# Swaps in a minibinder against a cyclic nucleotide-binding domain protein

The target is a cyclic nucleotide-binding domain-containing protein from Eubacteriales.

Target sequence: MDSREAAERARLAETFLFRGAPLEAVELARTDPRTLRQENGKGGVIYAPHAFRRCLGVVLEGRVQVNKGALIMSVLEPGDLFGAAALFNDRADYATTLTARAPCRVLLLPQALVEELMGRFPEVGRNYVAYLSGRICFLSGKIDALTAGSAERKVAQYLLSRLEGGWVELDCSAAGLARRLGVSRASLYRALDALAGGGFSGGRADGCRCFSRTRWNRIRKGRD

Starting binder sequence: MRRLSALGILRALYRAGLGVSAMSEKAMREIAEEQKRAEEEDPEESEEFMEILLRMAEEEGLV

Folding the sequences together gives this model.
Amino acid sequence: MDSREAAERARLAETFLFRGAPLEAVELARTDPRTLRQENGKGGVIYAPHAFRRCLGVVLEGRVQVNKGALIMSVLEPGDLFGAAALFNDRADYATTLTARAPCRVLLLPQALVEELMGRFPEVGRNYVAYLSGRICFLSGKIDALTAGSAERKVAQYLLSRLEGGWVELDCSAAGLARRLGVSRASLYRALDALAGGGFSGGRADGCRCFSRTRWNRIRKGRD
Amino acid sequence: MRRLSALGILRALYRAGLGVSAMSEKAMREIAEEQKRAEEEDPEESEEFMEILLRMAEEEGLV
């Protein structure tokens, strides 16, 4: 009991939210009667689109898996937060499903409590803004890519629509594909070359070998 | 015939500024099946899936 309380204090104090905040802020979050504690066995649901509470969550123990449909988006560890982006927006549902990847404990801070923490402890407010701001910083790059109408977007959407059995087979010439997509051949080659290189490793041997072999190597040469 | 892997397509999607919202349910299942295979068979590939998907999740407010 006392060791569990000490572990909770330490876990909260190490979160981005309470970094540099007075101990009083951590204790308010821990002891306020609105604070909720949830324990789940492996596979137990913490949040789902139709069964979430508007709370900021903290993983205290175990691991929490974040899914969008069948996709595993992340695995949260002790000290990680969840629900920060959803806490103050107007959405009626949660965009992902959170399940216990291993037996876990989470602390849930309702919106009203987070508001009180931010109002009483300027450090908490600054930390919350910095946390969200860090996530927003990369949106500028995405906006530029989306507004450019880039060949990369057209190629990616086409390939995604053709994905079957873990692969897309290209059954037309580069010239034919460029015409179909309404992009120049040069733009197509740059987009396909980005798929082959770019600091991401190849995955499956067959797909990557096919992509990088004779014909795709010619495409890569074109970028020099 | 040329083949492009699900991971390559995920890279393309991310570089194009598109997120999970651009994926149909079928596309999500296809990518998820390859993610699961990679978890079991190819740790390097599995790490890359997770890196890209985590960035998408953070940028789209899914976590």
């Amino acid at each position: 009991m006392d060791s569990r309380e000490a572990a909770e204090r330490a876990r909260l104090a190490e979160t981005f939210l309470f970094r540099g905040a007075p101990l009083e802020a951590v204790e308010l979050a821990r002891t306020d009667p609105r604070t909720l504690r949830q324990e789940n066995g492996k596979g137990g649901v913490i949040y789902a689109p139709h069964a979430f509470r508007r709370c900021l969550g903290v993983v205290l123990e175990g691991r929490v898996q974040v899914n969008k449909g069948a996709l595993i988006m992340s695995v949260l560890e002790p000290g990680d937060l969840f629900g920060a982006a959803a806490l103050f927006n107007d959405r009626a549902d949660y965009a992902t499903t959170l399940t216990a990847r291993a037996p876990c404990r989470v602390l849930l801070l309702p919106q009203a409590l987070v508001e009180e923490l931010m109002g009483r402890f300027p450090e908490v407010g600054r930390n919350y803004v910095a946390y969200l701001s860090g996530r927003i910083c990369f949106l500028s790059g995405k906006i530029d890519a989306l507004t450019a109408g880039s060949a990369e977007r057209k190629v990616a959407q086409y390939l995604l629509s053709r994905l079957e059995g873990g692969w897309v087979e290209l059954d037309c010439s580069a010239a034919g594909l460029a015409r179909r997509l309404g992009v120049s051949r040069a733009s197509l080659y740059r987009a396909l070359d980005a798929l082959a290189g770019g600091g991401f490793s190849g995955g499956r041997a067959d797909g990557c070998r096919c992509f990088s072999r004779t014909r795709w190597n010619r495409i890569r040469k074109g970028r020099d | 015939m040329r083949r492009l892997s699900a991971l390559g397509i995920l890279r393309a999607l991310y570089r194009a500024g598109l997120g999970v919202s651009a994926m149909s349910e079928k596309a999500m299942r296809e990518i998820a099946e390859e993610q699961k295979r990679a978890e079991e068979e190819d740790p390097e590939e599995s790490e890359e899936f997770m890196e890209i998907l985590l960035r998408m999740a953070e940028e789209e407010g899914l976590v």

All structures here are model-generated, and the binding effects are predicted from those interfaces rather than measured.

## Round 1

Q: Binder R11, in helix 1, hydrogen-bonds to the backbone of target L195 and rests against target F200. Binder P43, in helix 3, has no steady contact. Is R11Y/P43E predicted to bind more strongly or more weakly than the starting sequence?

A: More weakly, so the start remains the parent sequence. The variant cannot be placed reliably on the target. Losing arginine's hydrogen bond may matter, but the proline swap could also contribute.

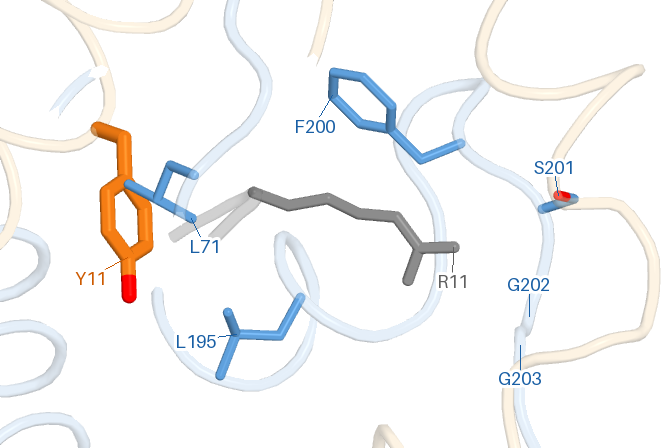
R11Y laid onto the parent's pose near target L195 and F200, with the old side chain gray, the new one orange and target residues blue. The close-ups each come from a single predicted structure, whose polar contacts are dashed; some don't hold up in repeat predictions, and the text doesn't count them.

## Round 2

Q: Binder E45, in helix 3, makes no lasting contact with the target. Is E45K expected to keep, gain or lose binding?

A: It is likely to keep it. Lysine finds no steady partner either, which probably explains why the charge reversal is tolerated, although binder I31 loses touch with target L163. The parent sequence stays.

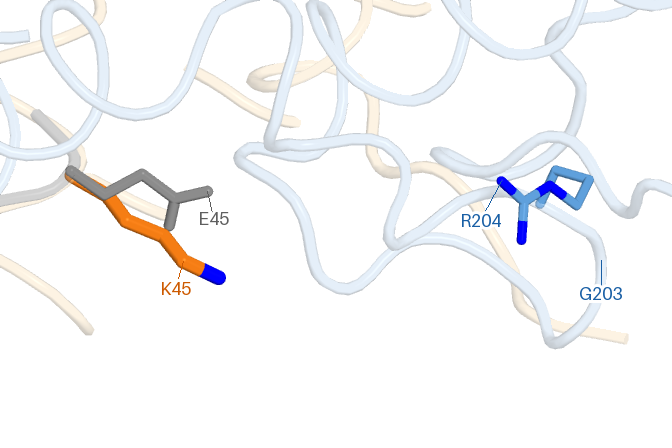
E45K with target G203 and R204.

## Round 3

Q: On the binder's strand, L4 nestles against target L159, L170 and F211 and pairs its backbone with target V168. Binder L13, in helix 1, touches target L160. What is the predicted impact of L4I/L13V on binding?

A: Strongly positive, and this variant becomes the parent sequence. I4 keeps the backbone pairing and trades target F211 for L195, while V13 still meets target L160. Binder M50 and E58 gain contacts with target V75 and R135, respectively, while binder L18 and A27 lose theirs with target Q157 and L160. Beta-branched isoleucine favors strands and may steady the pairing, but the effects of the swaps cannot be separated.

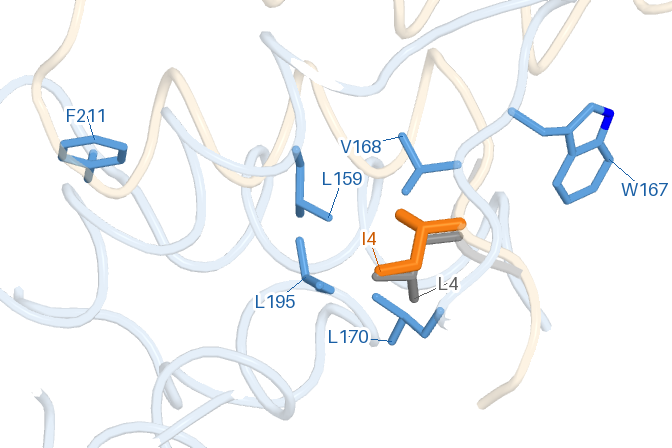
L4I among target L159, V168, L170, L195 and F211.

## Round 4

Q: Binder I4 sits against target L159, L170 and L195, while binder R55, in helix 3, grazes target F138 and R215. Is I4L/R55Q modelled as a stronger or weaker binder than the parent sequence?

A: Weaker, and neither swap is kept. L4 retains the backbone pairing but leaves target L159, and Q55 settles against target F138. Binder I9 also loses target L163. This fits a preference for isoleucine on the strand, though R55Q may share the blame.

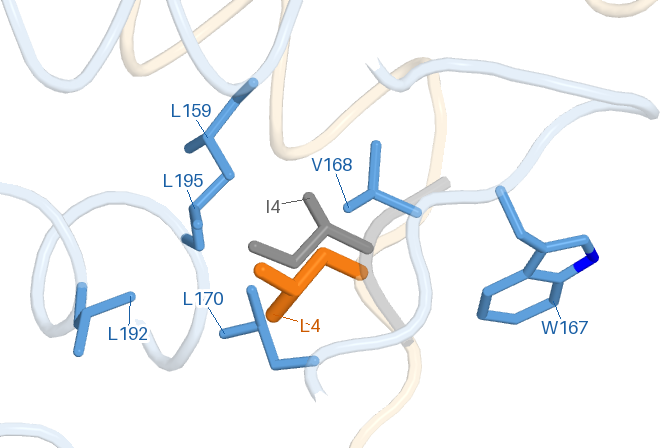
I4L among target L159, V168, L170 and L195.

## Round 5

Q: Binder I9, in helix 1, contacts target L159, L160, L163 and V168. Binder L54, in helix 3, shares a backbone hydrogen bond with target M73. Should we expect I9V/L54R to keep, gain or lose binding?

A: It is predicted to gain binding and becomes the parent sequence. The smaller V9 reaches only target L159 and L160, R54 preserves the backbone bond, and binder A12 gains contact with target A156. Valine may let the helix seat better, or arginine may suit a position that engages through its backbone. Neither idea is tested alone.

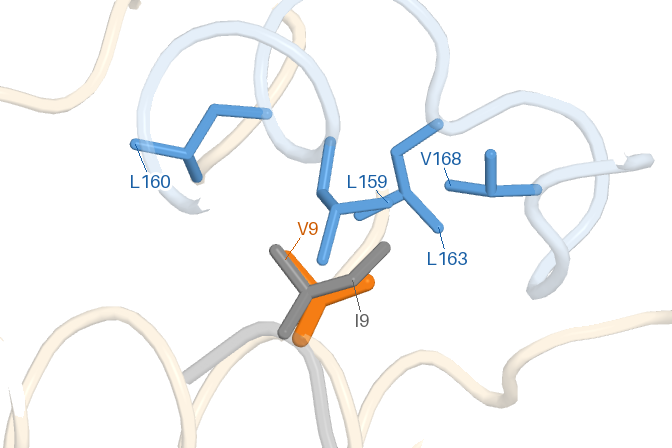
I9V beside target L159, L160, L163 and V168.

## Round 6

Q: Binder A22, in a loop, brushes target L160. Binder Q35, in helix 2, lies against target I72 and hydrogen-bonds to its backbone. How would you describe the expected impact of A22P/Q35W?

A: Strongly negative, so the parent sequence stands. No dependable bound structure emerges. Bulky tryptophan probably cannot reproduce the hydrogen bonding of glutamine's amide, and proline may also constrain the loop unfavorably.

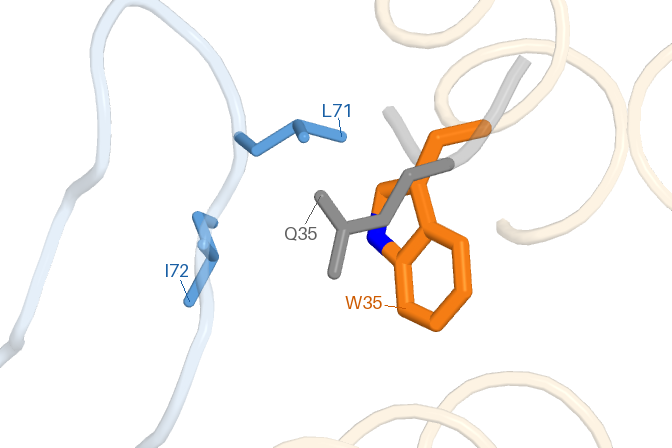
Q35W laid onto the parent's pose beside target L71 and I72.

## Round 7

Q: In binder helix 2, E34 rests against target G166 and E39 skims target I72. Is E34L/E39Y predicted to be a stronger or weaker binder than the parent sequence?

A: Weaker, and it is set aside. L34 hardly reaches target G166, and Y39 has no steady partner. The glutamates may suit these sites better than less polar residues do; in the starting model, E39 forms a salt bridge with target R101.

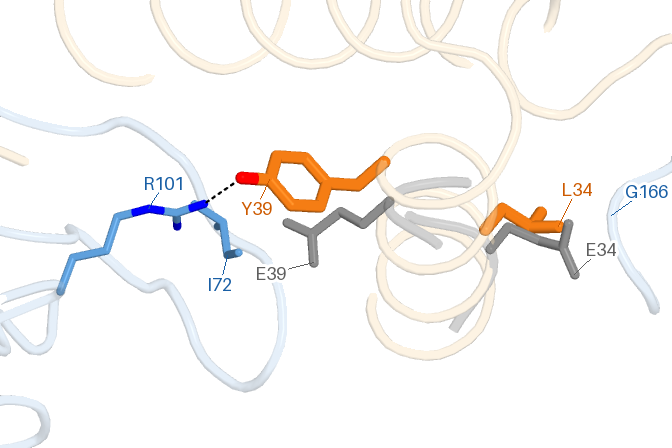
E34L/E39Y with target I72, R101 and G166.

## Round 8

Q: Binder M23, in the loop before helix 2, leans on target L160. Is M23Q expected to keep, gain or lose binding?

A: A large loss is predicted, so methionine stays. Q23 has no steady target contact, and binder A12, R15 and I31 lose target A194 in the case of R15, and A156 and L163 for the others. Glutamine is similar in length to methionine but polar, which suggests that hydrophobic contact from this loop helps position the flanking helices.

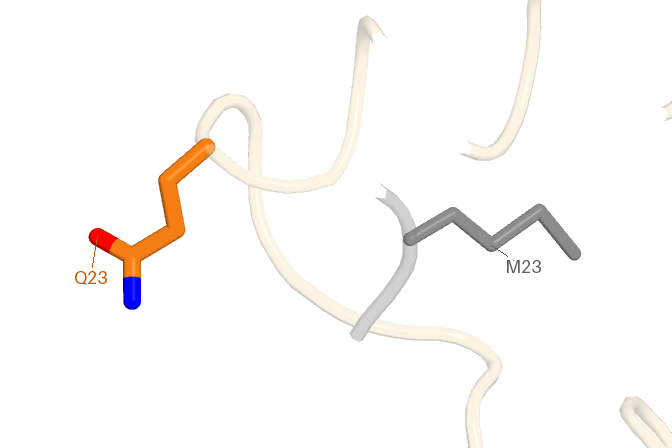
M23Q with the old binder laid onto the new pose and no target residue near enough to draw.

## Round 9

Q: Binder M1 touches target E169 and makes a backbone hydrogen bond with target G222. Binder R2 pairs its backbone with target L170 and contacts target L170 and R220. What impact is M1R/R2N predicted to have?

A: Negligible, and the parent sequence is retained. R1 forms a salt bridge with target E169 but lacks the bond to G222. N2 keeps its hold on target L170 and gives up R220. The gains and losses may cancel, with the backbone pairing at position 2 surviving the new side chain.

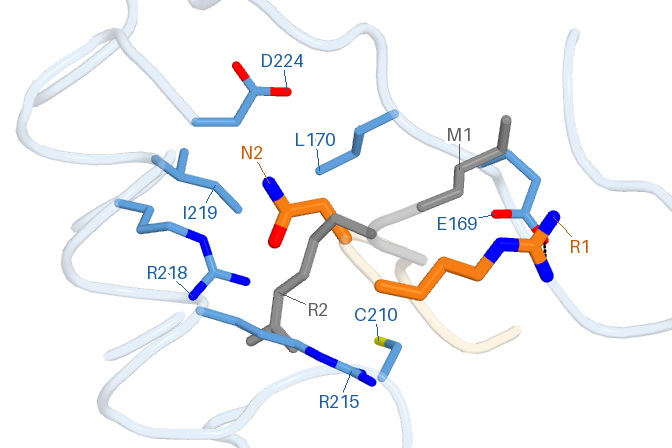
M1R/R2N near target E169, L170 and I219.

## Round 10

Q: Binder A32, in helix 2, fits against target A70 and L71. Binder E59, in helix 3, touches target F138 and forms a salt bridge with target K142. Is A32T/E59R computed to bind more strongly or more weakly than the parent sequence?

A: More weakly, so both swaps are dropped. T32 loses target L71. R59 still touches target F138 but puts a positive charge near K142. Repulsion and poorer packing are both plausible causes, and an added contact between binder L62 and target T96 does not appear to offset them.

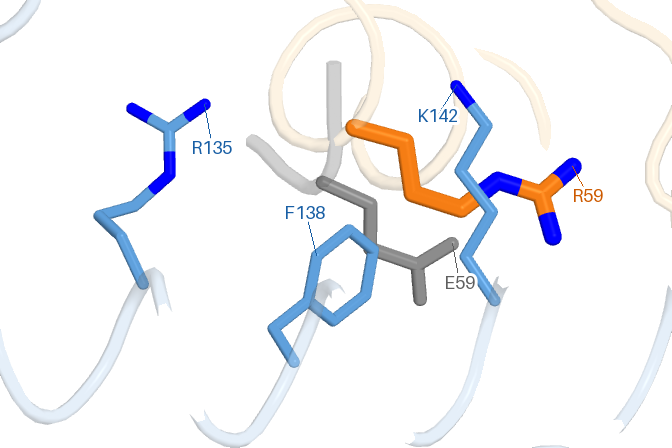
E59R beside target R135, F138 and K142.

## Round 11

Q: Binder A16, late in helix 1, lies against target E152 and R153. Would you expect A16S to keep, gain or lose binding?

A: A gain is predicted, and A16S joins the parent sequence. Serine touches the same residues, so the contacts do not explain the result. A small hydroxyl may suit these charged neighbors, although no new hydrogen bond appears.

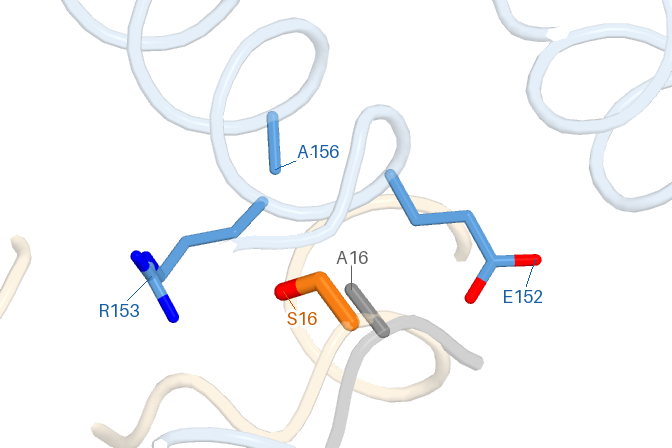
A16S beside target E152, R153 and A156.

## Round 12

Q: Binder V13 contacts target L160, while binder G61, in the tail, lightly touches target A85 and R135. How would you describe the predicted impact of V13K/G61Q?

A: Strongly negative, leaving the parent sequence unchanged. K13 still meets target L160, and Q61 presses more closely on target A85 and R135. Binder V9 gains target L163, and binder M56 replaces V20 against target M73. A charge beside a hydrophobic patch is probably costly, though losing glycine's flexibility could also hurt.

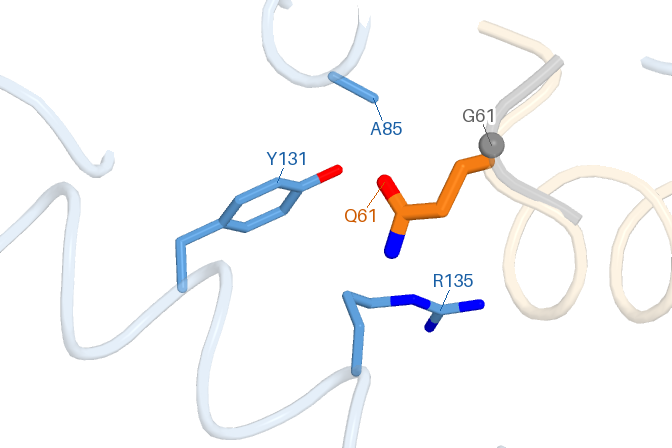
G61Q with target A85, Y131 and R135.

## Round 13

Q: Binder V9 sits against target L159 and L160. Is V9K predicted to be a stronger or weaker binder than the parent sequence?

A: Far weaker, so valine stays. The binder shifts, and K9 contacts target L163 instead. Binder R2 and I4 lose their backbone bonds to target L170 and V168, and binder R3 leaves target E169. The leucine-rich surface apparently cannot accommodate lysine's charge and length without displacing the neighboring strand.

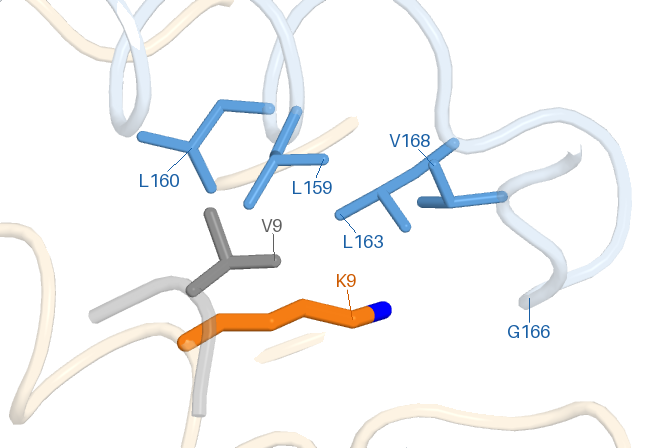
V9K among target L159, L160, L163 and V168.

## Round 14

Q: Binder I4 now touches target L159, L170 and I219 and pairs with target V168. Binder A12, in helix 1, meets target A156 and L195. Is I4S/A12I expected to keep, gain or lose binding?

A: It is expected to lose a great deal and is not carried forward. S4 keeps the backbone pairing but none of the side-chain packing, while I12 has the same partners as alanine. Binder E58 and L62 gain contacts with target R135 and T96. The strand probably needs hydrophobic bulk as well as hydrogen bonds, though I12 may also crowd its site.

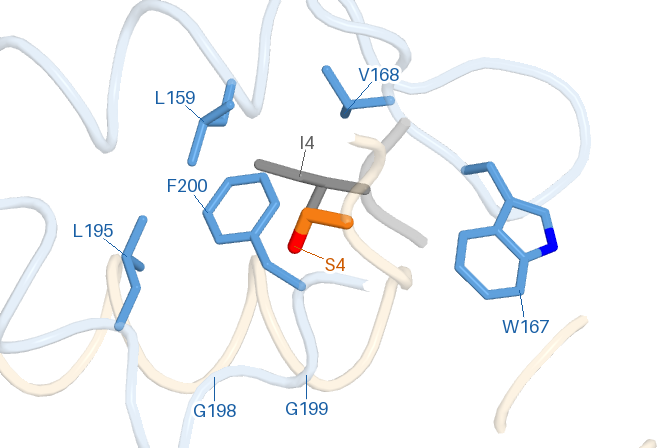
I4S among target L159, W167, V168 and L195.

## Round 15

Q: Binder A22 makes only glancing contact with target L160. What is the expected impact of A22L?

A: Negligible, most likely, and the parent sequence stays. L22 makes no steady contact, although binder L18 and V20 pick up target A156 and L71. The larger side chain seems to lie outside the interface, which leaves open whether proline's backbone constraint matters in round 6.

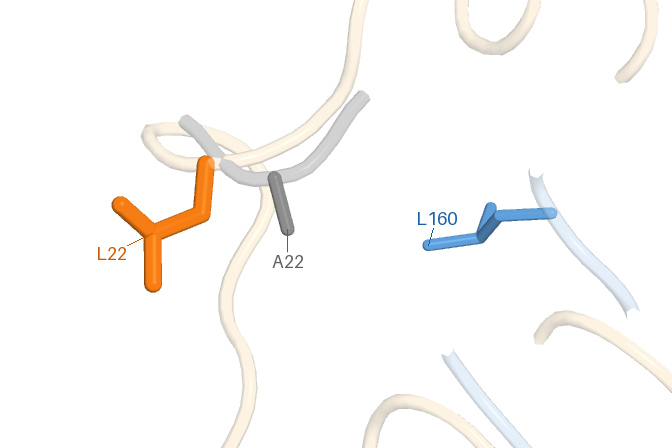
A22L with target L160.

## Round 16

Q: Binder Q35 touches target I72 and hydrogen-bonds to its backbone, and binder G61 grazes target A85 and R135. Is Q35F/G61P modelled as a stronger or weaker binder than the parent sequence?

A: Far weaker, and neither swap is kept. F35 has no steady contact, while P61 just reaches target A85 and A95. Binder A32 loses target L71, and binder M50 loses target I72 and S74. Together with round 6, this suggests that an aromatic ring cannot replace glutamine's amide, but each aromatic arrives with a proline elsewhere.

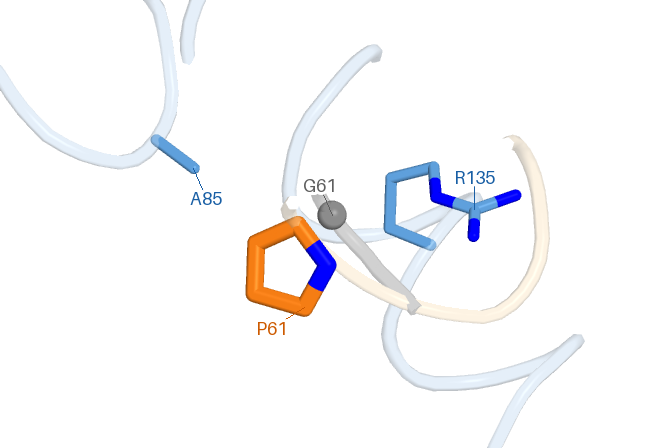
G61P near target A85 and R135.

## Round 17

Q: Binder L53, in helix 3, rests on target L71 and M73, and binder G61 brushes target A85 and R135. Should L53V/G61M be expected to keep, gain or lose binding?

A: It is predicted to lose binding, so the parent sequence stands. V53 keeps the same partners, and M61 lies against target A85, Y131 and R135. Binder M28 gains target K68, while binder I31 loses target L71. Valine may fill its site less well or weaken the helix, or the tail may need glycine's freedom.

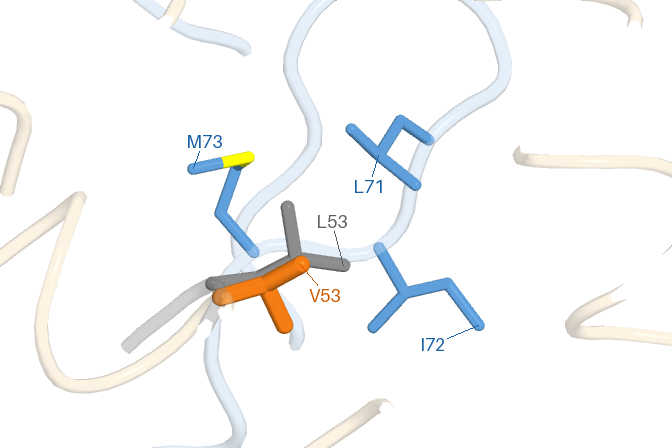
L53V beside target L71, I72 and M73.

## The overall best design

The best design carries L4I/I9V/L13V/A16S/L54R. Its interface is modelled with confidence, and it is predicted to bind far better than the start.

Final binder sequence: MRRISALGVLRAVYRSGLGVSAMSEKAMREIAEEQKRAEEEDPEESEEFMEILRRMAEEEGLV

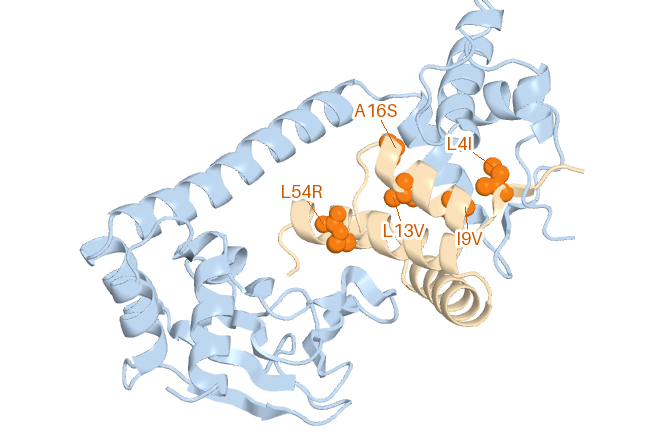
The final complex, with the target pale blue, the binder pale orange and side chains that differ from the start as orange spheres.

## What this target wants from a binder

The predictions favor a binder strand and adjoining residues paired with the backbone of target G166, V168 and L170, supported by hydrophobic packing around target L159 and L160. The best arrangement uses isoleucine at binder position 4, valines at 9 and 13, and methionine at 23. Serine is favored over alanine at binder position 16, beside target E152 and R153.

Along target A70 to M73, the favored binder offers a small A32, a hydrogen-bonding Q35, a hydrophobic L53 and the backbone of R54. It also keeps A12 small, E59 acidic near target K142, and G61 flexible. These preferences are less certain because they come from paired swaps.

The predictions argue most directly against lysine at binder position 9 and glutamine at 23. Paired swaps also caution against serine at 4, tyrosine at 11, lysine at 13, aromatics at 35, arginine at 59, and replacing the glutamates at 34 and 39 together.